The target is a carrier domain-containing protein from Bacteroidales.

Target sequence: METKVLDILKDVFELDVVDESCSQENCAAWDSMGQLNLVAELEDIFDVSLEPEEIGSMKSYEDIVRILKSKGVE

Starting minibinder sequence: FREFEAVFEKNRDNELFKILLKAARTGSEADKEYFKNEVIKLARRRGVSEMVIDVLMGLIDPFFDAVEKGTNEEFRLDALRWIMDIINQ

This is the structural model for those sequences.
């Protein structure tokens, strides 16, 4: 799961390098449209539905992993 | 409300923003549906993917609900920003 999340972040935000420190604070491409694109990819790849509150709280790699685990992603 | 003042001043002549404000003020389901339909049309015209449109549409009702209840301030600001970024593209 974690490696896929890093690959998604890299792809959606077109990053040269991505690691576990990735967040809205250090990634300029993680803007409002980037957030919506990220959510769309996560829902598609992991076959989950993210709740509005989860989407709003999703601001870092750590947040993504936490939320996906709560939805049963291994 | 002060976090919204800059958004309001920047967008006060924007027709979709006026529709958003009316729906938020009235809480009317008809006004909310009208706003949603207008946003969908704009997003499609600008080439926004159907997957992204689906995500955005799922956020609009919770946004209005949070405004009516005065709750989830961080989510309200985030959702407003997401909506306005689509409108202003």
């Amino acid at each position: 799961m974690e490696t896929k999340v890093l690959d998604i972040l890299k792809d959606v935000f077109e990053l040269d390098v991505v690691d576990e420190s990735c967040s809205q604070e250090n990634c300029a491409a993680w803007d409002s449209m980037g957030q919506l694109n990220l959510v769309a990819e996560l829902e598609d790849i992991f076959d989950v539905s993210l709740e509005p509150e989860e989407i709003g709280s999703m601001k870092s790699y750590e947040d993504i992993v936490r939320i996906l685990k709560s939805k049963g992603v291994e | 409300f002060r976090e919204f003042e800059a958004v309001f001043e920047k967008n006060r002549d924007n027709e979709l923003f006026k529709i958003l404000l009316k729906a938020a003020r009235t809480g009317s389901e008809a006004d909310k549906e009208y706003f949603k339909n207008e946003v969908i049309k704009l997003a499609r015209r600008r080439g926004v993917s159907e997957m992204v449109i689906d995500v955005l549409m799922g956020l609009i009702d919770p946004f209005f609900d949070a405004v009516e209840k005065g709750t989830n301030e961080e989510f309200r600001l985030d959702a407003l920003r997401w909506i306005m970024d689509i409108i202003n593209q």

Every structure here is predicted, and every outcome comes from a model's scoring of the interface, with nothing measured in the lab.

Our first candidate changes F to I at position 75, in the binder's fifth helix, and ranks far worse than the starting sequence. F75 rests against the target's P52, whereas the variant cannot be placed with confidence. Aromatic rings stack well on proline, and branched isoleucine may be a poor replacement.

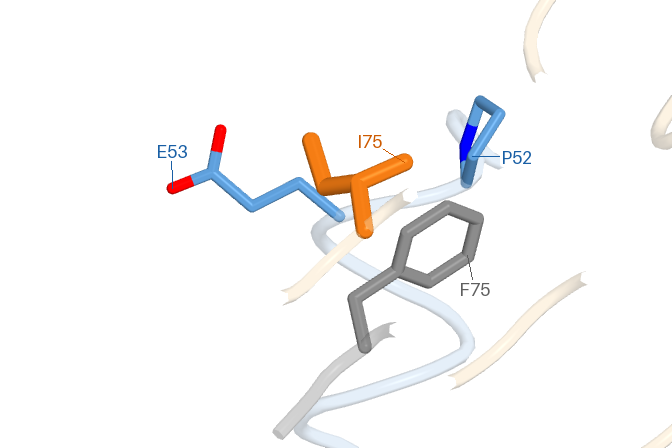
F to I at position 75 near target P52 and E53, with the old side chain gray, the new one orange and target residues blue. In every panel, a dashed line is a polar contact in that particular model; the discussion ignores those that don't recur across predictions.

Next comes P to L at position 62, in helix 4, which is predicted to bind far worse. The binder's proline also touches target P52, and with leucine no reliable complex emerges. Perhaps there is too little room for a longer side chain.

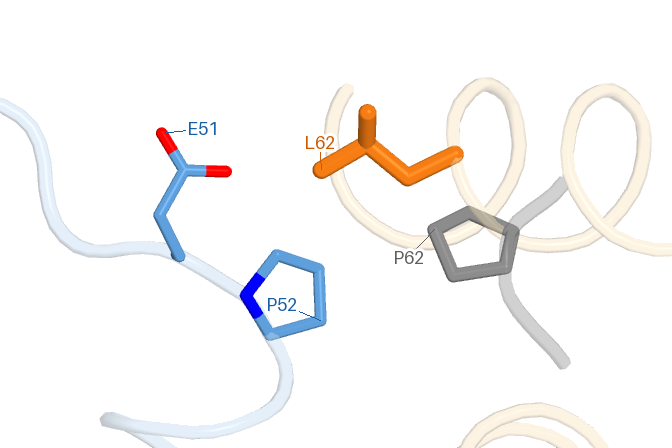
P to L at position 62, beside target E51 and P52.

Now we pair L to F at position 56, in helix 4, with F to D at position 75. The calculation disfavors this candidate and leaves its placement uncertain. Binder L56 only grazes target L36, while F75 covers target P52. Trading that ring for a charge could be costly, but we cannot separate the two effects.

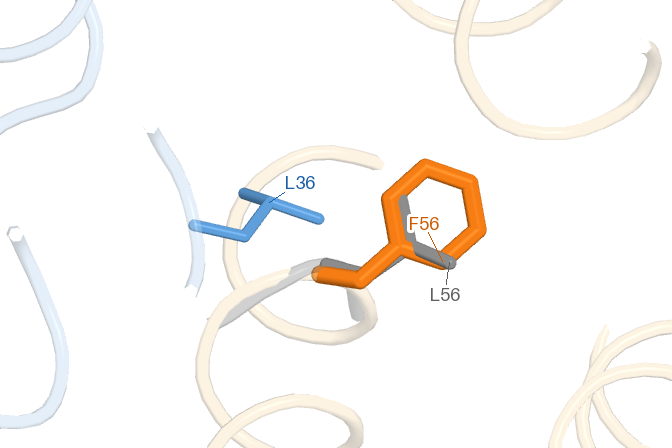
L to F at position 56, beside target L36.

In helix 5, D to P at position 85 with I to V at position 86 is far inferior by the score. Binder D85 hydrogen-bonds to target S32, and I86 leans on target M33. The variant has no trustworthy pose; proline cannot make that bond and may also distort the helix.

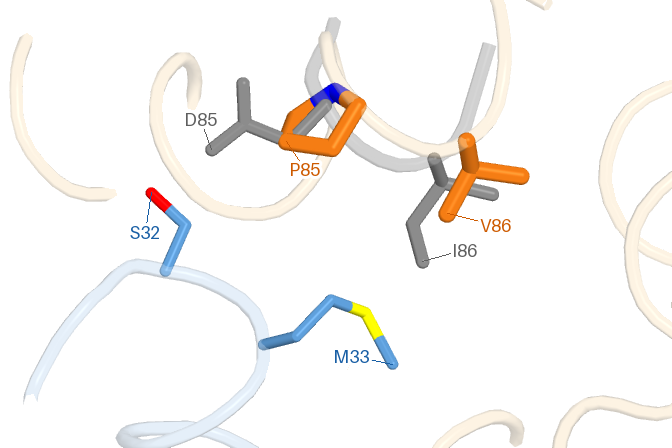
D to P at position 85 and I to V at position 86, overlaid on the parent's pose near target S32 and M33.

In the same helix, D to H at position 78 with W to E at position 82 ranks far worse. Binder D78 hardly reaches target G56, but W82 spreads across target S32, Q35, L36 and I55. Losing that broad ring is a plausible cause, though the variant's own contacts are too uncertain to read.

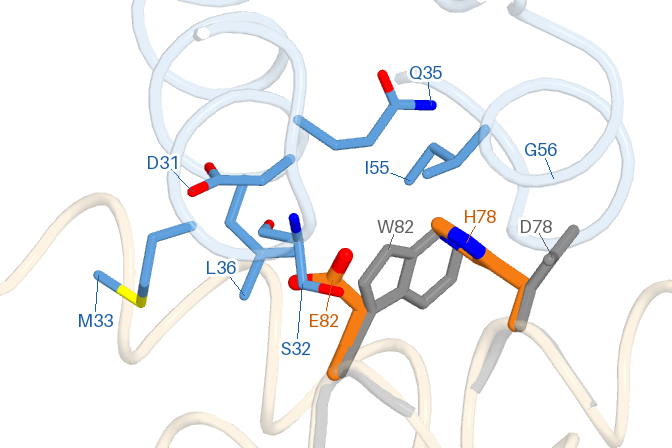
D to H at position 78 and W to E at position 82, overlaid on the parent's pose near target S32, Q35, L36, I55 and G56.

With P to G at position 62, the binder is predicted to bind better, and this becomes the parent sequence. Glycine only brushes target P52, and binder L59 loses its contact there too. Meanwhile F75 gains target E53 and I86 gains target S32, suggesting that less bulk lets the helices settle differently.

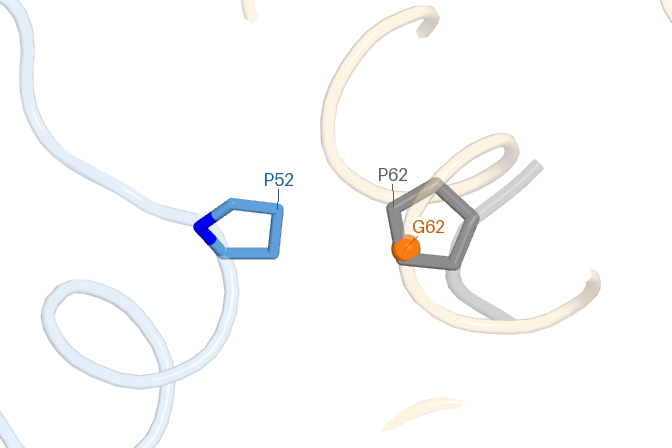
P to G at position 62, beside target P52.

On this new parent, W to A at position 82 is inferior by the score. The tryptophan hydrogen-bonds to the backbone of target S32 and covers target S32, Q35, L36, I55 and G56. Alanine scarcely reaches that serine, presumably leaving the patch underfilled.

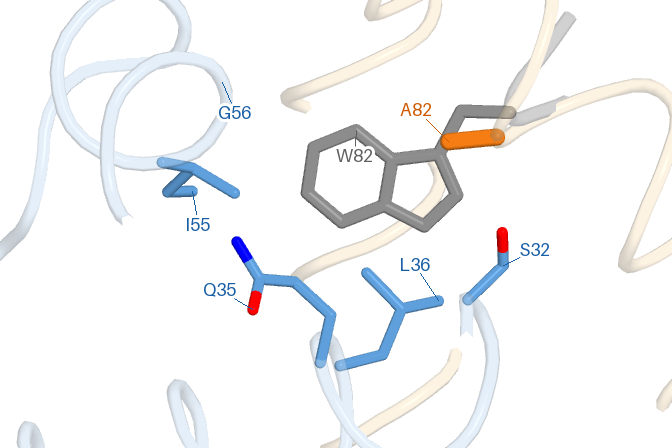
W to A at position 82, with target S32, Q35, L36, I55 and G56.

One turn along, I to S at position 86 ranks worse. Isoleucine fits against target S32, M33 and L36, all of which serine merely skims. Binder L59 picks up target P52 and I55, but that apparently does not repay the lost hydrophobic packing.

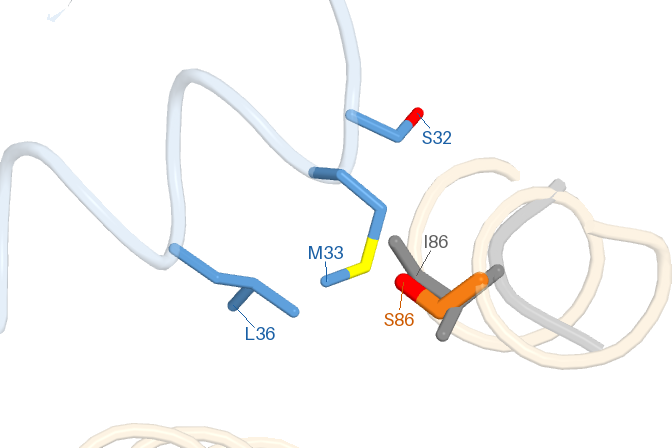
I to S at position 86, with target S32, M33 and L36.

Take M to W at position 51, in helix 4, together with F to L at position 75. This candidate is strongly disfavored by the calculation. In the parent, M51 lies on target A40 and D44, and F75 on target P52 and E53. With no dependable pose for the variant, either the added bulk or the missing ring could be responsible.

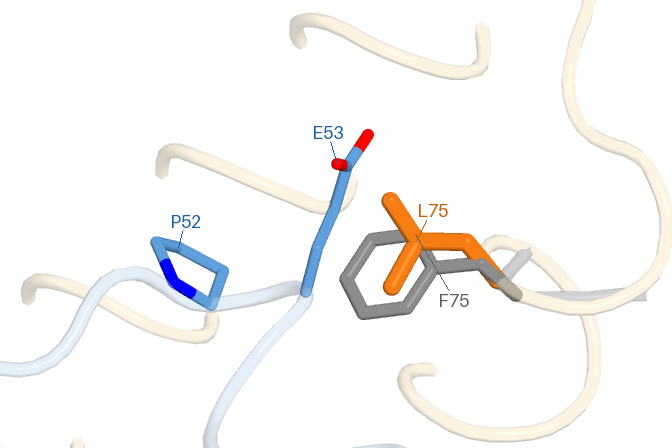
F to L at position 75, beside target P52 and E53.

Within helix 4, V to M at position 52 plus V to Y at position 55 is predicted to bind much worse. V52 nestles against target L36 and N37, and V55 against target V39 and A40. The model cannot settle on a complex, perhaps because larger side chains hold the helices apart.

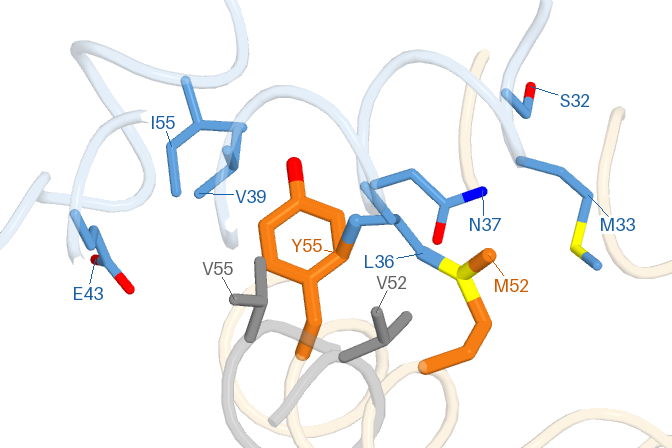
V to M at position 52 and V to Y at position 55, near target L36, N37, V39 and E43.

For W to L at position 82 with D to S at position 85, the score is essentially unchanged, so we keep the parent sequence. Leucine retains packing with target S32 and Q35, though it loses tryptophan's hydrogen bond and wider reach. The new serine still hydrogen-bonds to target S32. Together, these smaller residues seem to preserve enough.

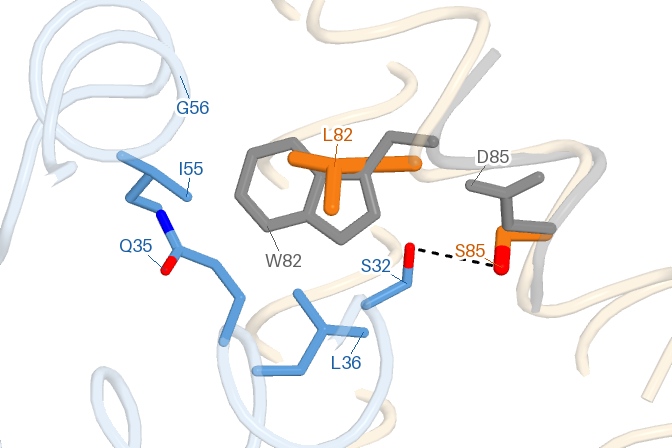
W to L at position 82 and D to S at position 85, with target S32, Q35, L36, I55 and G56.

Combining V to Y at position 55 with I to A at position 86 ranks far worse and yields no convincing complex. Tyrosine may crowd target V39 and A40, where valine fits, while alanine probably gives up packing around target M33 and L36.

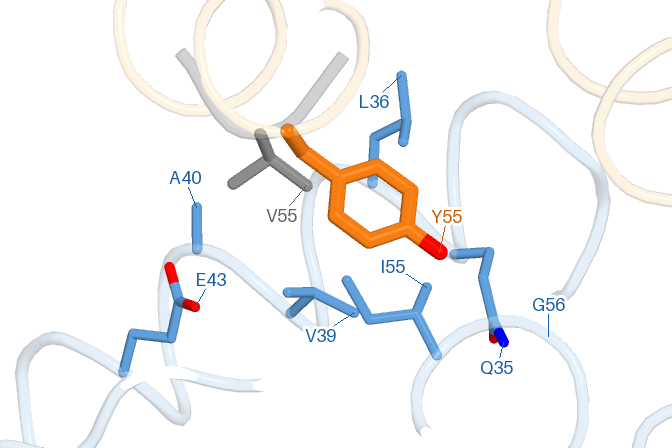
V to Y at position 55, overlaid on the parent's pose near target L36, V39, A40 and I55.

The single substitution F to N at position 75 is predicted to bind worse. Where the ring covers target P52 and E53, asparagine makes only glancing contact with the latter. Binder V55 gains target L36, and L59 gains target P52 and I55, yet the ring seems to matter more.

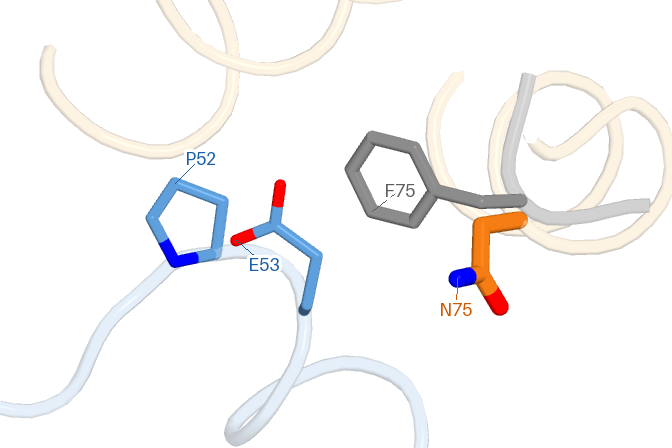
F to N at position 75, beside target P52 and E53.

Now consider V to L at position 55 with D to H at position 85, a candidate that is far inferior by the score. The parent's valine meets target V39 and A40, and its aspartate bonds to target S32. The variant's placement is unreliable, so crowding at one site and a lost bond at the other remain guesses.

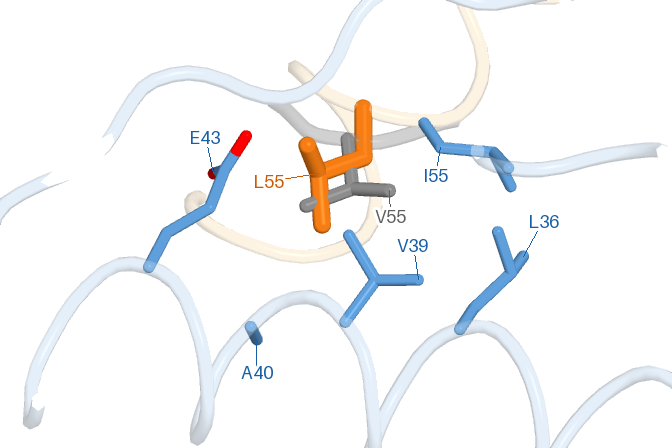
V to L at position 55, among target L36, V39, A40, E43 and I55.

Then we have G to R at position 58, in helix 4, with I to F at position 86. This candidate ranks far better and becomes the parent sequence. Glycine hardly meets target P52, whereas arginine forms a salt bridge with target E43, hydrogen-bonds to the backbone of target L50 and lies against target I55. Binder F86 keeps target M33, gives up target L36 and makes a backbone hydrogen bond to target S32.

Elsewhere, binder V55 gains target L36, and both V55 and L59 reach target I55 as W82 leaves it. Arginine's long reach to an acidic partner is an attractive explanation, but neither substitution is tested alone.

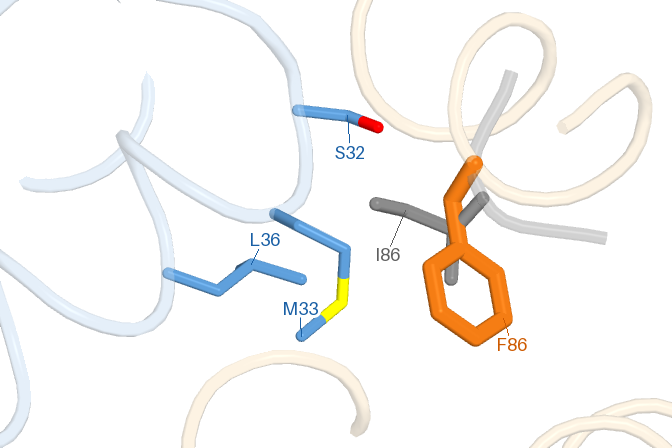
I to F at position 86, with target S32, M33 and L36.

From here, R to Y at position 58 with D to Y at position 85 is heavily disfavored by the calculation, and no credible pose results. Tyrosine cannot reproduce arginine's salt bridge to target E43, and it may be too large to replace aspartate's hydrogen bonds to target S32.

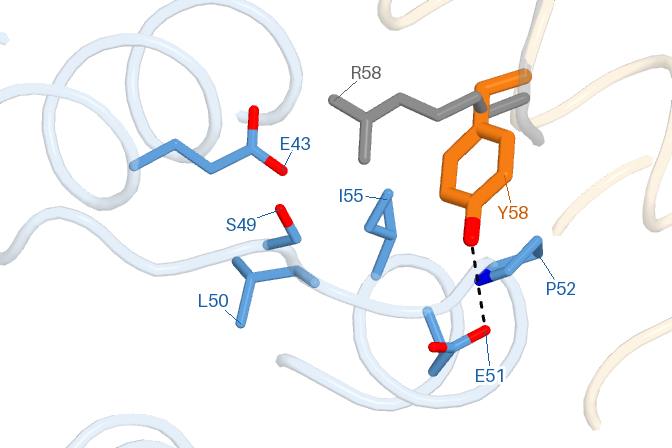
R to Y at position 58, near target E43, L50, P52 and I55.

Changing M to R at position 51 ranks about level with the parent and is not carried forward. Arginine keeps methionine's contact with target A40 and adds salt bridges to target E41 and D44. The contacts do not explain the absence of a gain, although exposed charge pairs often contribute little.

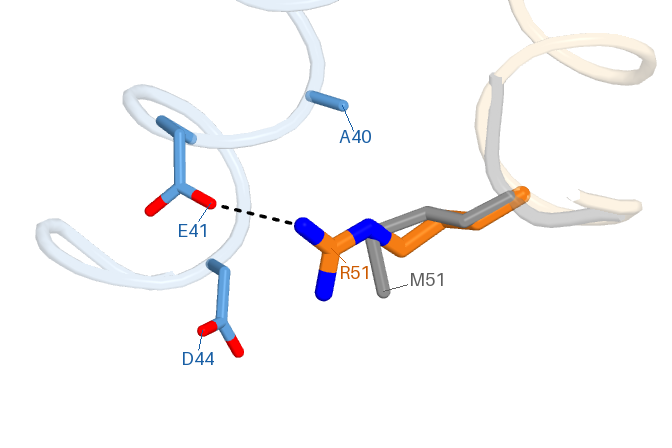
M to R at position 51, with target A40, E41 and D44.

We revisit F to I at position 75 on the current parent, and it is predicted to bind worse. Phenylalanine spans target P52, E53 and G56, while isoleucine holds only E53. Binder D78 gains packing with target G56, but R58 loses target I55. Again, a flat ring appears to suit this surface better.

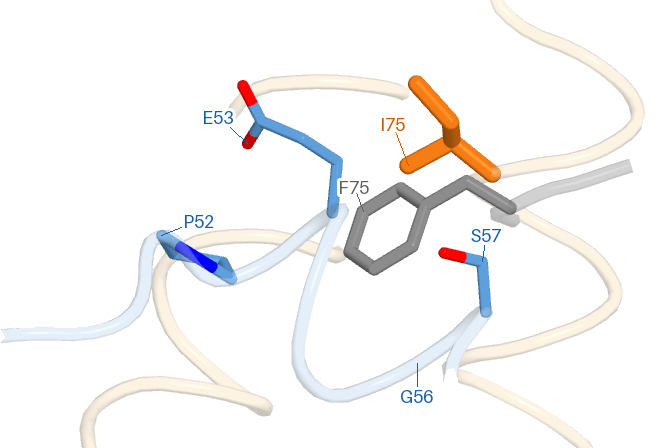
F to I at position 75, with target P52, E53, G56 and S57.

The best design overall ranks far better than the start and has a confidently predicted interface. It carries P to G at position 62, G to R at position 58 and I to F at position 86.

Its sequence is: FREFEAVFEKNRDNELFKILLKAARTGSEADKEYFKNEVIKLARRRGVSEMVIDVLMRLIDGFFDAVEKGTNEEFRLDALRWIMDFINQ

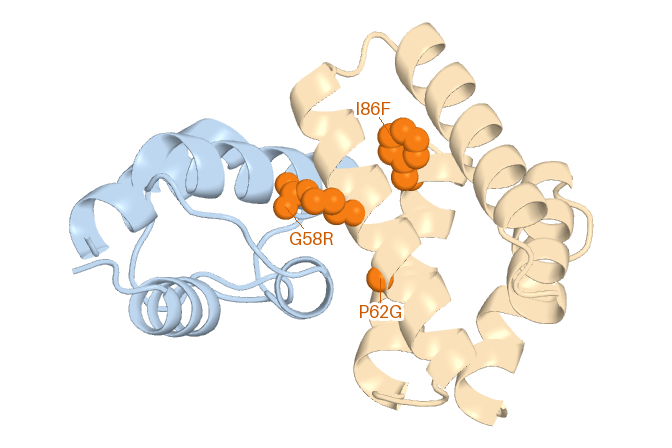
The whole final complex, with the target pale blue, the binder pale orange and side chains that differ from the start as orange spheres.

So what does this target want? Along binder helix 4, the predictions favor compact valines at 52 and 55 against the target's L36 to A40 stretch, and glycine at 62. They also favor arginine at 58, reaching target E43, in combination with phenylalanine at 86 on target M33. Along helix 5, they favor an aromatic ring at 75 over target P52, a substantial hydrophobic side chain at 82, and a small hydrogen-bonding residue at 85 for target S32.

The predictions argue against leucine at 62, removing the ring at 75, and very small residues at 82 or 86. Extra bulk at 52 or 55, and proline or large rings at 85, also look unfavorable, though that evidence comes only from paired substitutions. Extra salt bridges from position 51 bring no computed benefit.